# Side-chain swaps in a nanobody against a bacterial DUF4325 protein

The target is a bacterial DUF4325 domain-containing protein, possibly just one domain of it.

Target sequence: MSTLEVKITDIVGSPSCINPEDGEKVFQVIAEALRAEKSVTIFLGGIEDLTSRFLNSAIGQLYGEFSEEKLKAKLRVTKANQDDLALLKRVVERAKEYFKNPVPFEQASREVLGDFDA

Starting nanobody (VHH): DVQLVESGGGVVQPGGSLRLSCVASGYTKKLNVYGWYRQAPGKEREKVAHILKSGSTDYADSAKGRFTISRDESKNTVYLQMNSLRPEDTAAYYCRADNYVLGLDYWGQGTLVTVSS

Predicted starting complex, target first:
Amino acid sequence: MSTLEVKITDIVGSPSCINPEDGEKVFQVIAEALRAEKSVTIFLGGIEDLTSRFLNSAIGQLYGEFSEEKLKAKLRVTKANQDDLALLKRVVERAKEYFKNPVPFEQASREVLGDFDA
Amino acid sequence: DVQLVESGGGVVQPGGSLRLSCVASGYTKKLNVYGWYRQAPGKEREKVAHILKSGSTDYADSAKGRFTISRDESKNTVYLQMNSLRPEDTAAYYCRADNYVLGLDYWGQGTLVTVSS
């Protein structure tokens, strides 16, 4: 039984968590731990800028590789302020919907990909 | 970028079997969903099956019990095993993969399956 603690700003190297490329770095750290059957706690403290594009890359992708049950059991989030937590919840709900029924983006892109991007 | 190439189509009698393959090349690590779709003459393209990176699968009602989607990550290849084929399965079969982060779909050129006596 082991838990990896992940501080987002340490991986990104900045309080600005905006772009998908930085999100991908976070995703790889989390995914490697989950593939190794570790639990992961994500610390969102210290973030000054946070976007849905970053979170979609860092967290949303997890719902395509891991079951919702595994993520619910093994992934925790802490130190998120109220706005960041709300954004994360929206990103997660969108990811869950897509991976349950992954409609081609050419059909859905007008309404789905841009709806909650700030 | 990403390219998908299907193979394995052909002509087969009713009740027969075929195995389709879809080989992905390029930046394939970012792909999360693979799917098989088909389009018969005069009809709209329809989903046949999908498989997630998690291994979770889903099938159209017309495919359940007869078709099996599977994935070999080491070969970047997705398969569709088609058993108990019927004339109505005659179609061009297309492989789809996604890039979820960028909101992009990749499609193969298609492979033709003809089921006739």

The target's site is largely helical, including Asn56, Gly60, Gln61, Gly64, Glu65, Tyr98, Phe99 and Phe105, with loop residues such as Phe66, Pro102 and Pro104. Numbering is sequential along each chain, not by an antibody scheme. None of these binders has been made or assayed, and all structures and outcomes are computed. Every swap is in the nanobody and is applied to the running best, initially the starting design.

1. What happens with Val33Ile in CDR1 and Leu52Tyr in CDR2? Predicted affinity decreases sharply. Val33 rests against the target's Tyr98, Phe99 and Pro102, and Leu52 against the same Phe99. Enlarging both may crowd this patch, but the variant has no reliable pose to confirm that.

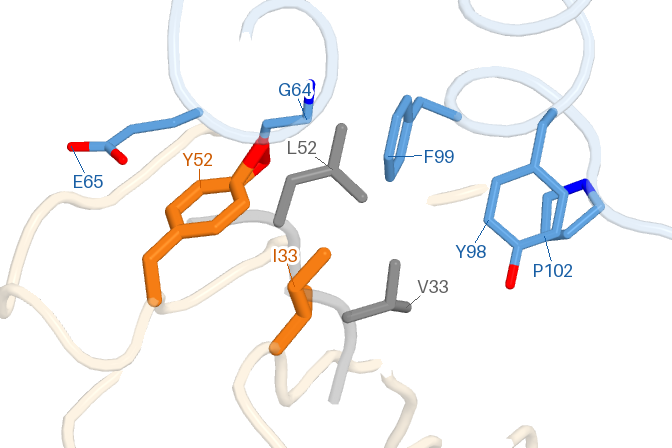
Val33Ile and Leu52Tyr near target Tyr98, Phe99 and Pro102, with old side chains gray, new ones orange and target residues blue. In every panel, a dashed line is a polar contact in that particular model; only those that persist from model to model count as bonds in the text.

2. How do Gly103Glu and Asp105Phe in CDR3 fare? The design scores far below the running best. Asp105 lies against the target's Pro104 and hydrogen-bonds to the backbone of its Phe105 and Glu106. Phenylalanine cannot form such side-chain bonds and only leans on Glu106, while the new Glu103 just grazes target Asn56. The binder's Arg96 also loses its bond to target Tyr98.

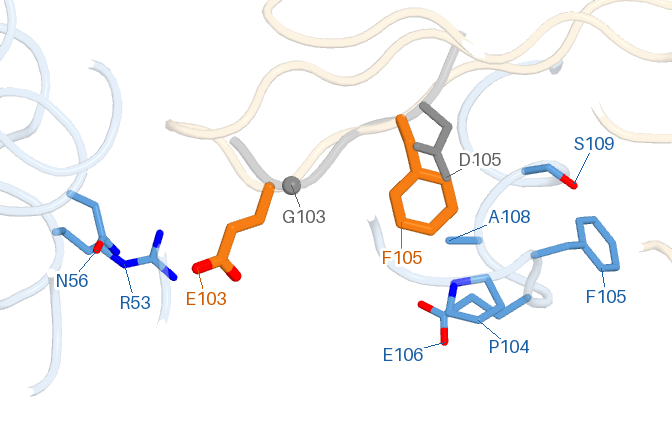
Gly103Glu and Asp105Phe near target Asn56, Pro104, Phe105 and Glu106.

3. What comes of Leu52Ile in CDR2 and Leu104Phe in CDR3? This design outperforms the running best in silico, and both swaps carry forward. Ile52 keeps leucine's contact with target Phe99 and adds Gly64, while the binder's Asn32 gains a hydrogen bond to target Gln61. Position 104 only brushes target Phe105, before and after. Branching closer to the backbone may suit position 52, but neither swap is tested alone.

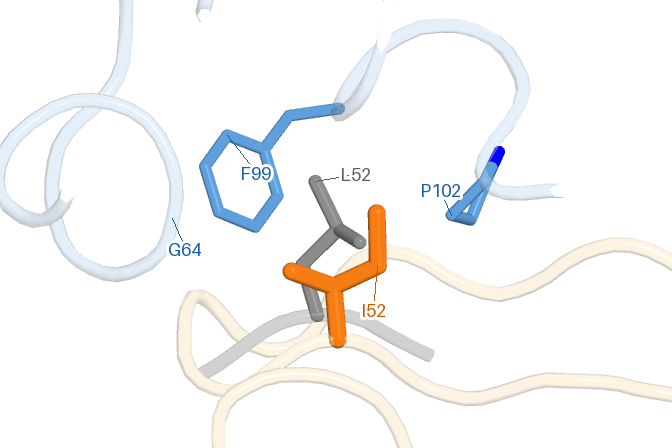
Leu52Ile near target Gly64, Phe99 and Pro102.

4. What do Leu102Glu and Asp105Phe do to CDR3? They are expected to hurt badly, and no dependable pose emerges. Leu102 has only glancing contact with the target's Pro20 and Arg53. Any attraction between glutamate and that arginine seems unable to offset the loss of Asp105, which bonds to the backbone of target Phe105.

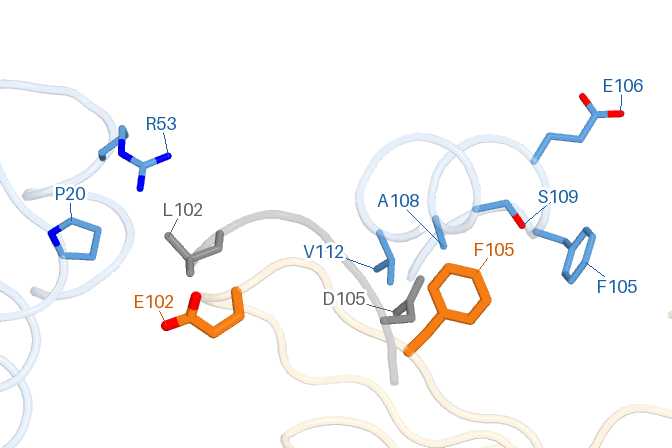
Leu102Glu and Asp105Phe near target Pro20, Arg53, Phe105 and Glu106.

5. How does CDR3 respond to Asp98Glu and Asp105Glu? Predicted affinity is much lower, and the binder's placement becomes uncertain. The original aspartates hydrogen-bond to target Tyr98 and the backbone of target Phe105, respectively. Glutamate keeps the charge but is one carbon longer, which suggests that reach matters at one or both positions.

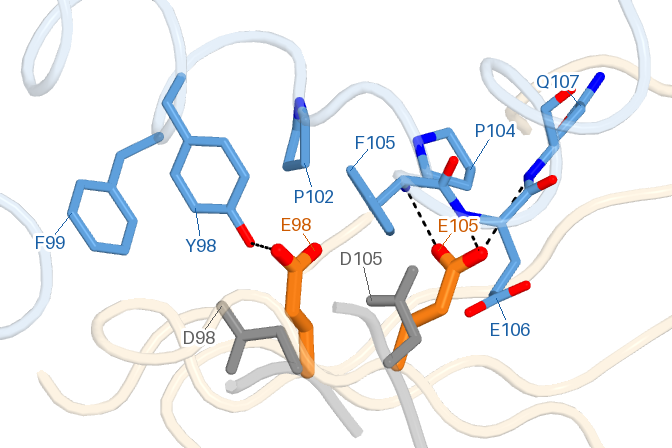
Asp98Glu and Asp105Glu near target Tyr98, Pro104 and Phe105.

6. Where do Tyr100Phe and Phe104Thr leave the design? It underperforms heavily in silico. Phe100 keeps tyrosine's place among the target's Asn56, Gly60, Gln61, Ala95, Tyr98 and Phe99, and position 104 still only skims target Phe105. The binder's Asn32 loses its bond to target Gln61, but the contacts do not explain so large a drop.

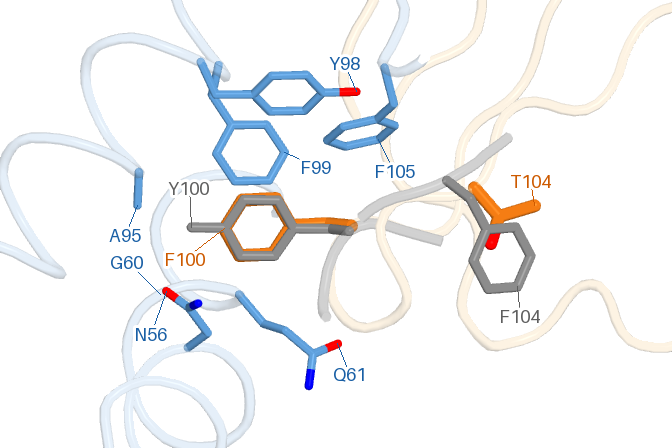
Tyr100Phe and Phe104Thr near target Asn56, Gln61, Tyr98, Phe99 and Phe105.

7. What follows from Ile52Val and Ser54Asn in CDR2? Predicted affinity increases, and this becomes the running best with both swaps. Val52 gives up target Phe99 but keeps Gly64. Asn54 retains serine's backbone bond to target Gly64 and its contact with Glu65, adds a hydrogen bond to the backbone of Tyr63, and nestles against Gly64 and Phe66. The binder's Asn32 trades its bond to target Gln61 for contact with Gly64. The longer amide at 54 plausibly helps by reaching backbone that serine misses.

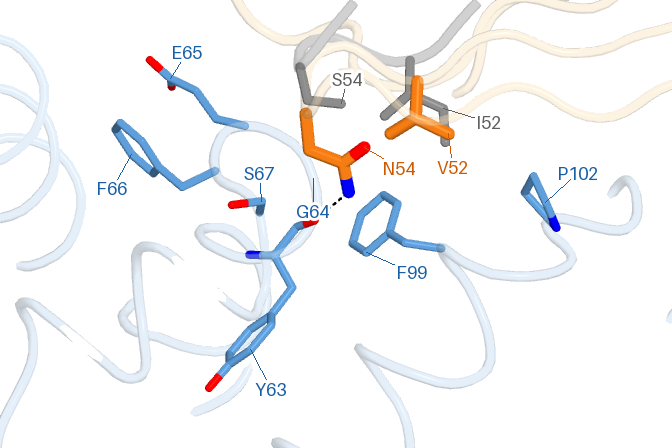
Ile52Val and Ser54Asn near target Tyr63, Gly64, Glu65, Phe66 and Phe99.

8. What is the effect of Asn54Ser with Asp105Phe? The pair scores far below the running best, and the binder shifts position. Ser54 keeps only the backbone bond to target Gly64, while the new phenylalanine touches target Glu106 instead of holding Pro104 and the Phe105 backbone. Framework Tyr37 also leaves target Pro104, so both ends of the interface appear to loosen.

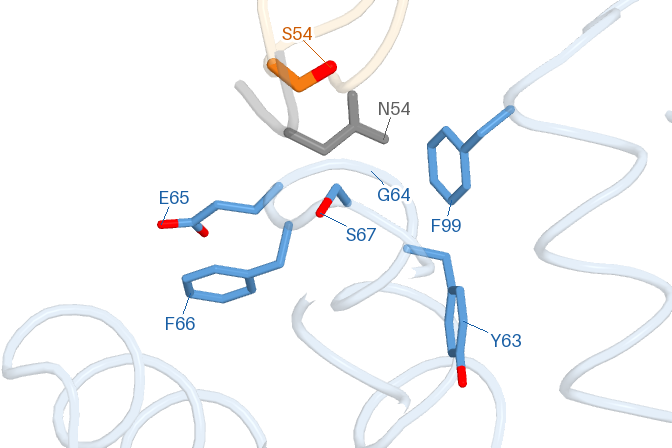
Asn54Ser near target Tyr63, Gly64, Glu65 and Phe66.

9. How do Val33Thr and Lys53Ser work out? Predicted affinity decreases steeply. Thr33 keeps target Pro102 but loses Tyr98 and Phe99, perhaps because a hydroxyl suits those rings less than valine's methyl does. The short, neutral Ser53 hardly reaches target Glu65, against which lysine lay. Framework Lys47 gains bonds to target Asn101 and Pro102, apparently without compensating.

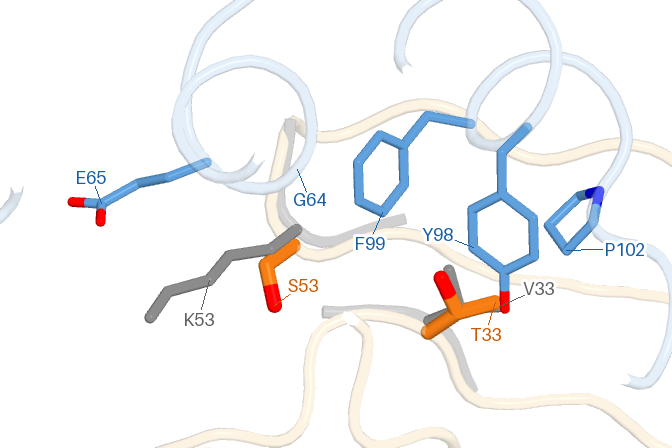
Val33Thr and Lys53Ser near target Glu65, Tyr98, Phe99 and Pro102.

10. What about Asn54Ser with Phe104Thr? Predicted affinity is lower. Ser54 still meets the target's Gly64, Glu65 and Phe66 but lacks the bond to the Tyr63 backbone, and position 104 stays at the fringe of target Phe105. The loss comes despite new salt bridges from the binder's Arg45 and Lys53 to the target's Glu106 and Glu65, respectively.

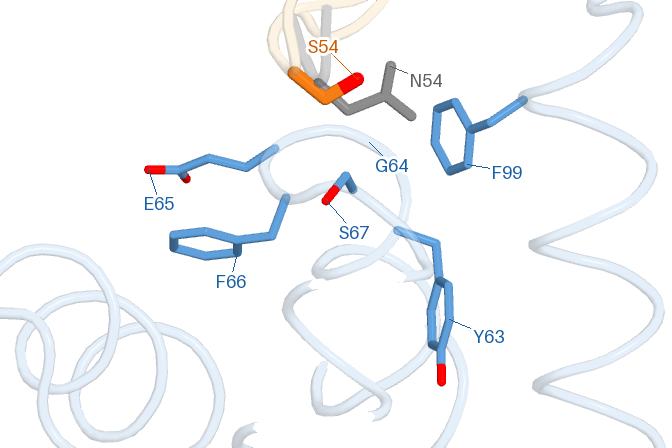
Asn54Ser beside target Tyr63, Gly64, Glu65 and Phe66.

11. What results from Tyr100Phe and Gly103Lys? The design scores about level with the running best, and neither swap is kept. Phe100 preserves the ring's contacts but drops the hydrogen bond that Tyr100 now makes to target Asn56. Lys103 settles against target Phe105, which glycine scarcely meets. Either both changes matter little or they cancel.

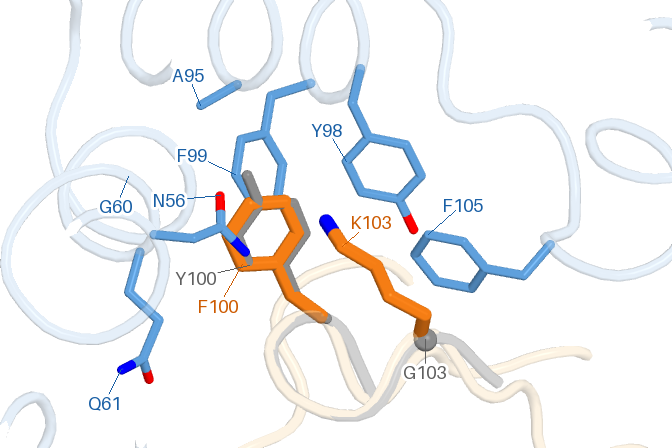
Tyr100Phe and Gly103Lys near target Asn56, Tyr98, Phe99 and Phe105.

12. How do His50Leu and Val52Thr in CDR2 turn out? They underperform by a wide margin in silico, with no trustworthy pose. His50 sits against target Pro102, and Val52 against target Gly64. Losing a flat ring beside proline, or adding a hydroxyl to a nonpolar contact, could each be responsible.

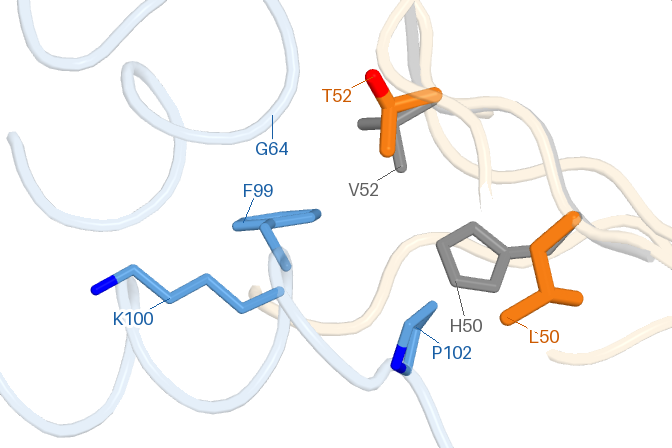
His50Leu and Val52Thr, laid onto the earlier design's pose, near target Gly64, Phe99 and Pro102.

13. What happens when Asn54Ser joins Tyr100Phe? The combination is expected to hurt. Ser54 loses the target's Tyr63 backbone and Phe66, and Phe100 keeps its surroundings but cannot bond to target Asn56. Every return to serine has scored below the running best, which supports a role for Asn54, though a second swap is always present.

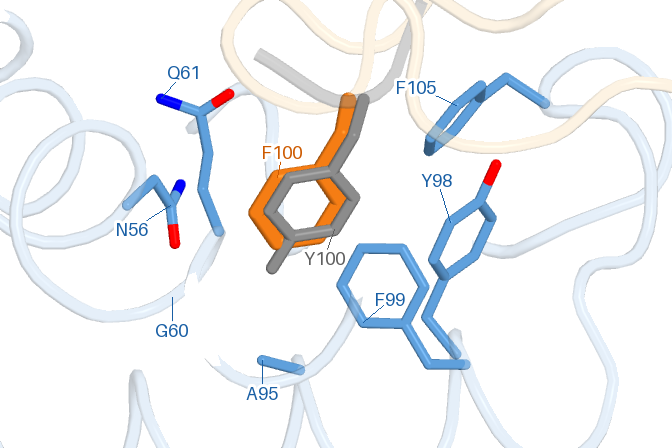
Tyr100Phe among target Asn56, Gly60, Gln61, Ala95, Tyr98 and Phe99.

14. How does the binder take His50Gln and Phe104Val? Predicted affinity is far lower. Gln50 still touches target Pro102, and Val104 is as marginal to target Phe105 as phenylalanine was. Elsewhere, the binder's Val33 loses target Tyr98, and its Arg96 loses the bond to the target's Pro102 backbone. The cost may therefore lie in disturbed neighbors.

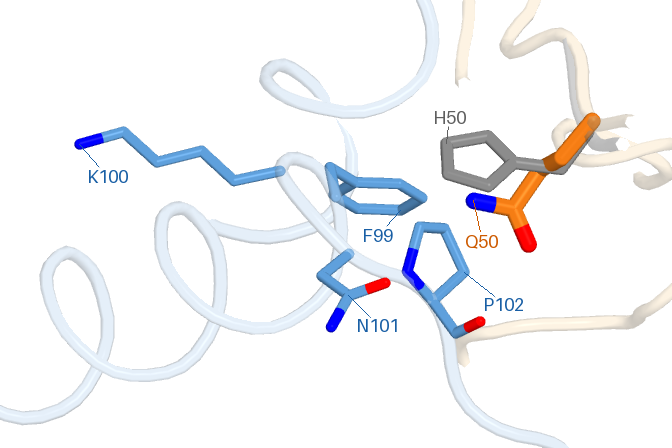
His50Gln near target Phe99, Asn101 and Pro102.

15. What do Arg96Ser and Gly103Leu bring to CDR3? The design scores far below the running best. Arg96 hydrogen-bonds to the target's Tyr98 and Pro102 backbone and lies along Pro104, whereas serine makes no lasting contact. Leu103 gains the target's Phe105 and Phe116, but that nonpolar contact seems a poor exchange for arginine's long reach and bonding.

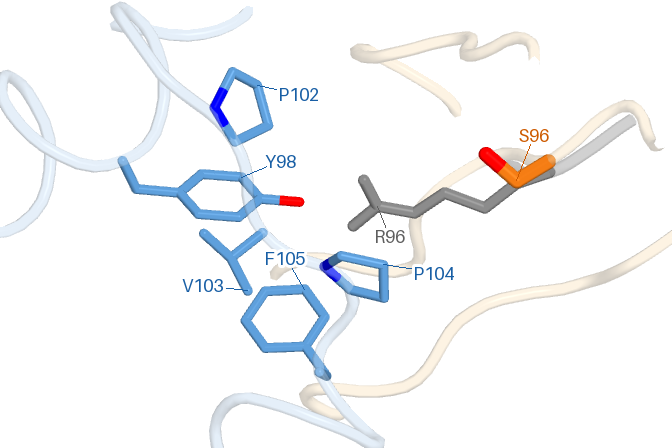
Arg96Ser near target Tyr98, Pro102 and Pro104.

16. Where do Lys53Tyr and Asp105Trp lead? Predicted affinity decreases greatly, and the complex cannot be modelled with confidence. Aromatic rings replace both the lysine beside target Glu65 and the aspartate bonded to the target's Phe105 backbone. These spots probably favor charged partners, although the two effects cannot be separated.

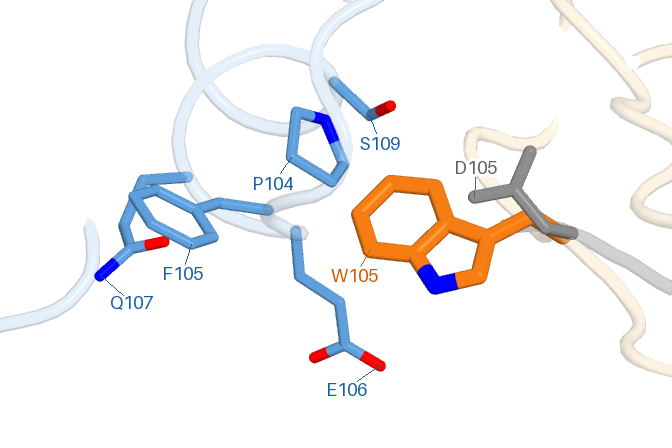
Asp105Trp near target Pro104, Phe105 and Glu106.

17. What is the outcome of Tyr100Asp with Gly103Phe? The pair is expected to hurt severely, and no convincing pose is found. Tyr100 fills the space between the target's Gly60, Ala95, Tyr98 and Phe99, where a small, charged aspartate would likely fit poorly. Bulk in place of Gly103, which only grazes target Phe105, may also reshape the loop.

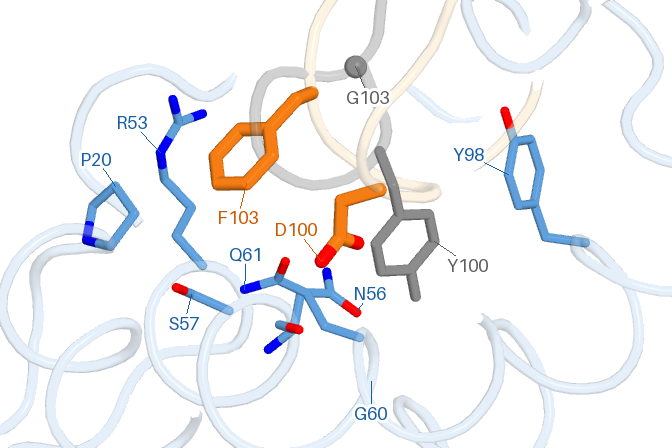
Tyr100Asp and Gly103Phe near target Arg53, Asn56, Gly60, Gln61 and Tyr98.

18. How do Asp98Glu and Asp105Phe perform together? They underperform markedly in silico, leaving the pose unresolved. One swap lengthens the side chain bonded to target Tyr98, and the other removes the carboxylate that meets the target's Phe105 backbone. Disturbing both links plausibly unsettles CDR3.

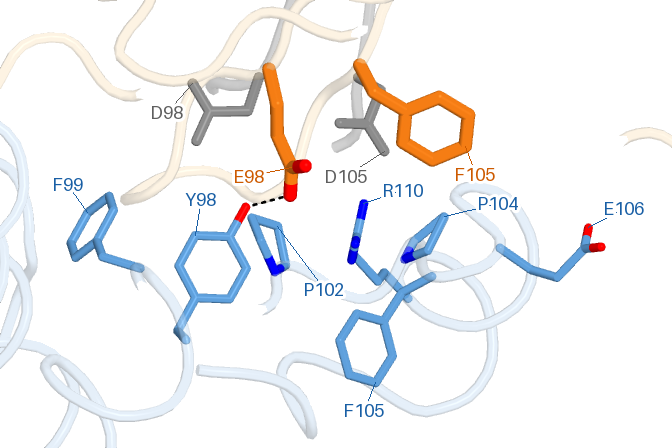
Asp98Glu and Asp105Phe near target Tyr98, Pro104 and Phe105.

19. What comes of Asp98Glu with Tyr100Leu? Predicted affinity is much lower, and the binder moves on the target. Glu98 makes no steady contact where aspartate bonded to target Tyr98. Leu100 keeps the target's Tyr98 and Phe99 but loses Asn56, Gly60, Gln61 and Ala95, suggesting that it cannot stand in for a ring. The binder's Arg96 also loses its hydrogen bonds.

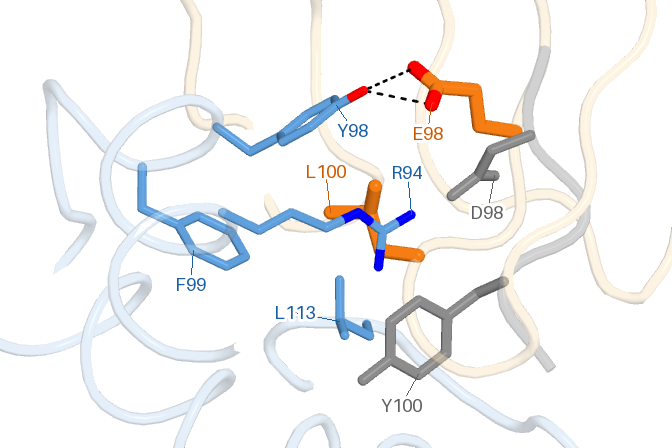
Asp98Glu and Tyr100Leu near target Tyr98 and Phe99, with the old binder laid onto the new pose.

The overall best is design 7, which differs from the start by Leu52Val, Ser54Asn and Leu104Phe. It scores far above the starting nanobody, and its predicted interface is confident.

Final sequence: DVQLVESGGGVVQPGGSLRLSCVASGYTKKLNVYGWYRQAPGKEREKVAHIVKNGSTDYADSAKGRFTISRDESKNTVYLQMNSLRPEDTAAYYCRADNYVLGFDYWGQGTLVTVSS

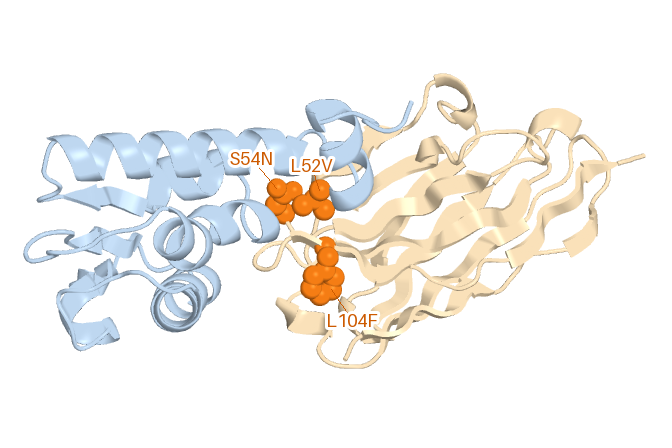
The final complex, with the target pale blue, the binder pale orange and side chains that differ from the start as orange spheres.

Because the swaps come in pairs, what this target wants from each position is an inference. In CDR3, the predictions favor an aromatic ring at 100, seated among the target's Gly60, Ala95, Tyr98 and Phe99, with tyrosine the safer choice. They also favor Arg96 and Asp98 bonding to target Tyr98, and Asp105 meeting the target's Phe105 backbone. Framework Tyr37 and Trp107 rest against target Pro104.

In CDR1 and CDR2, the predictions favor nonpolar Val33 and flat His50 against target Pro102, a compact branched side chain at 52, Lys53 beside target Glu65, and Asn54 reaching the target's Tyr63 backbone. Phe104 is retained in the binder, although its slight contact does not explain its value.

The predictions argue against lengthening Asp98 or Asp105, placing a ring at 105, shortening Arg96 or removing the ring at 100. New salt bridges or extra nonpolar contacts at the margins are not expected to make up for losing central ones.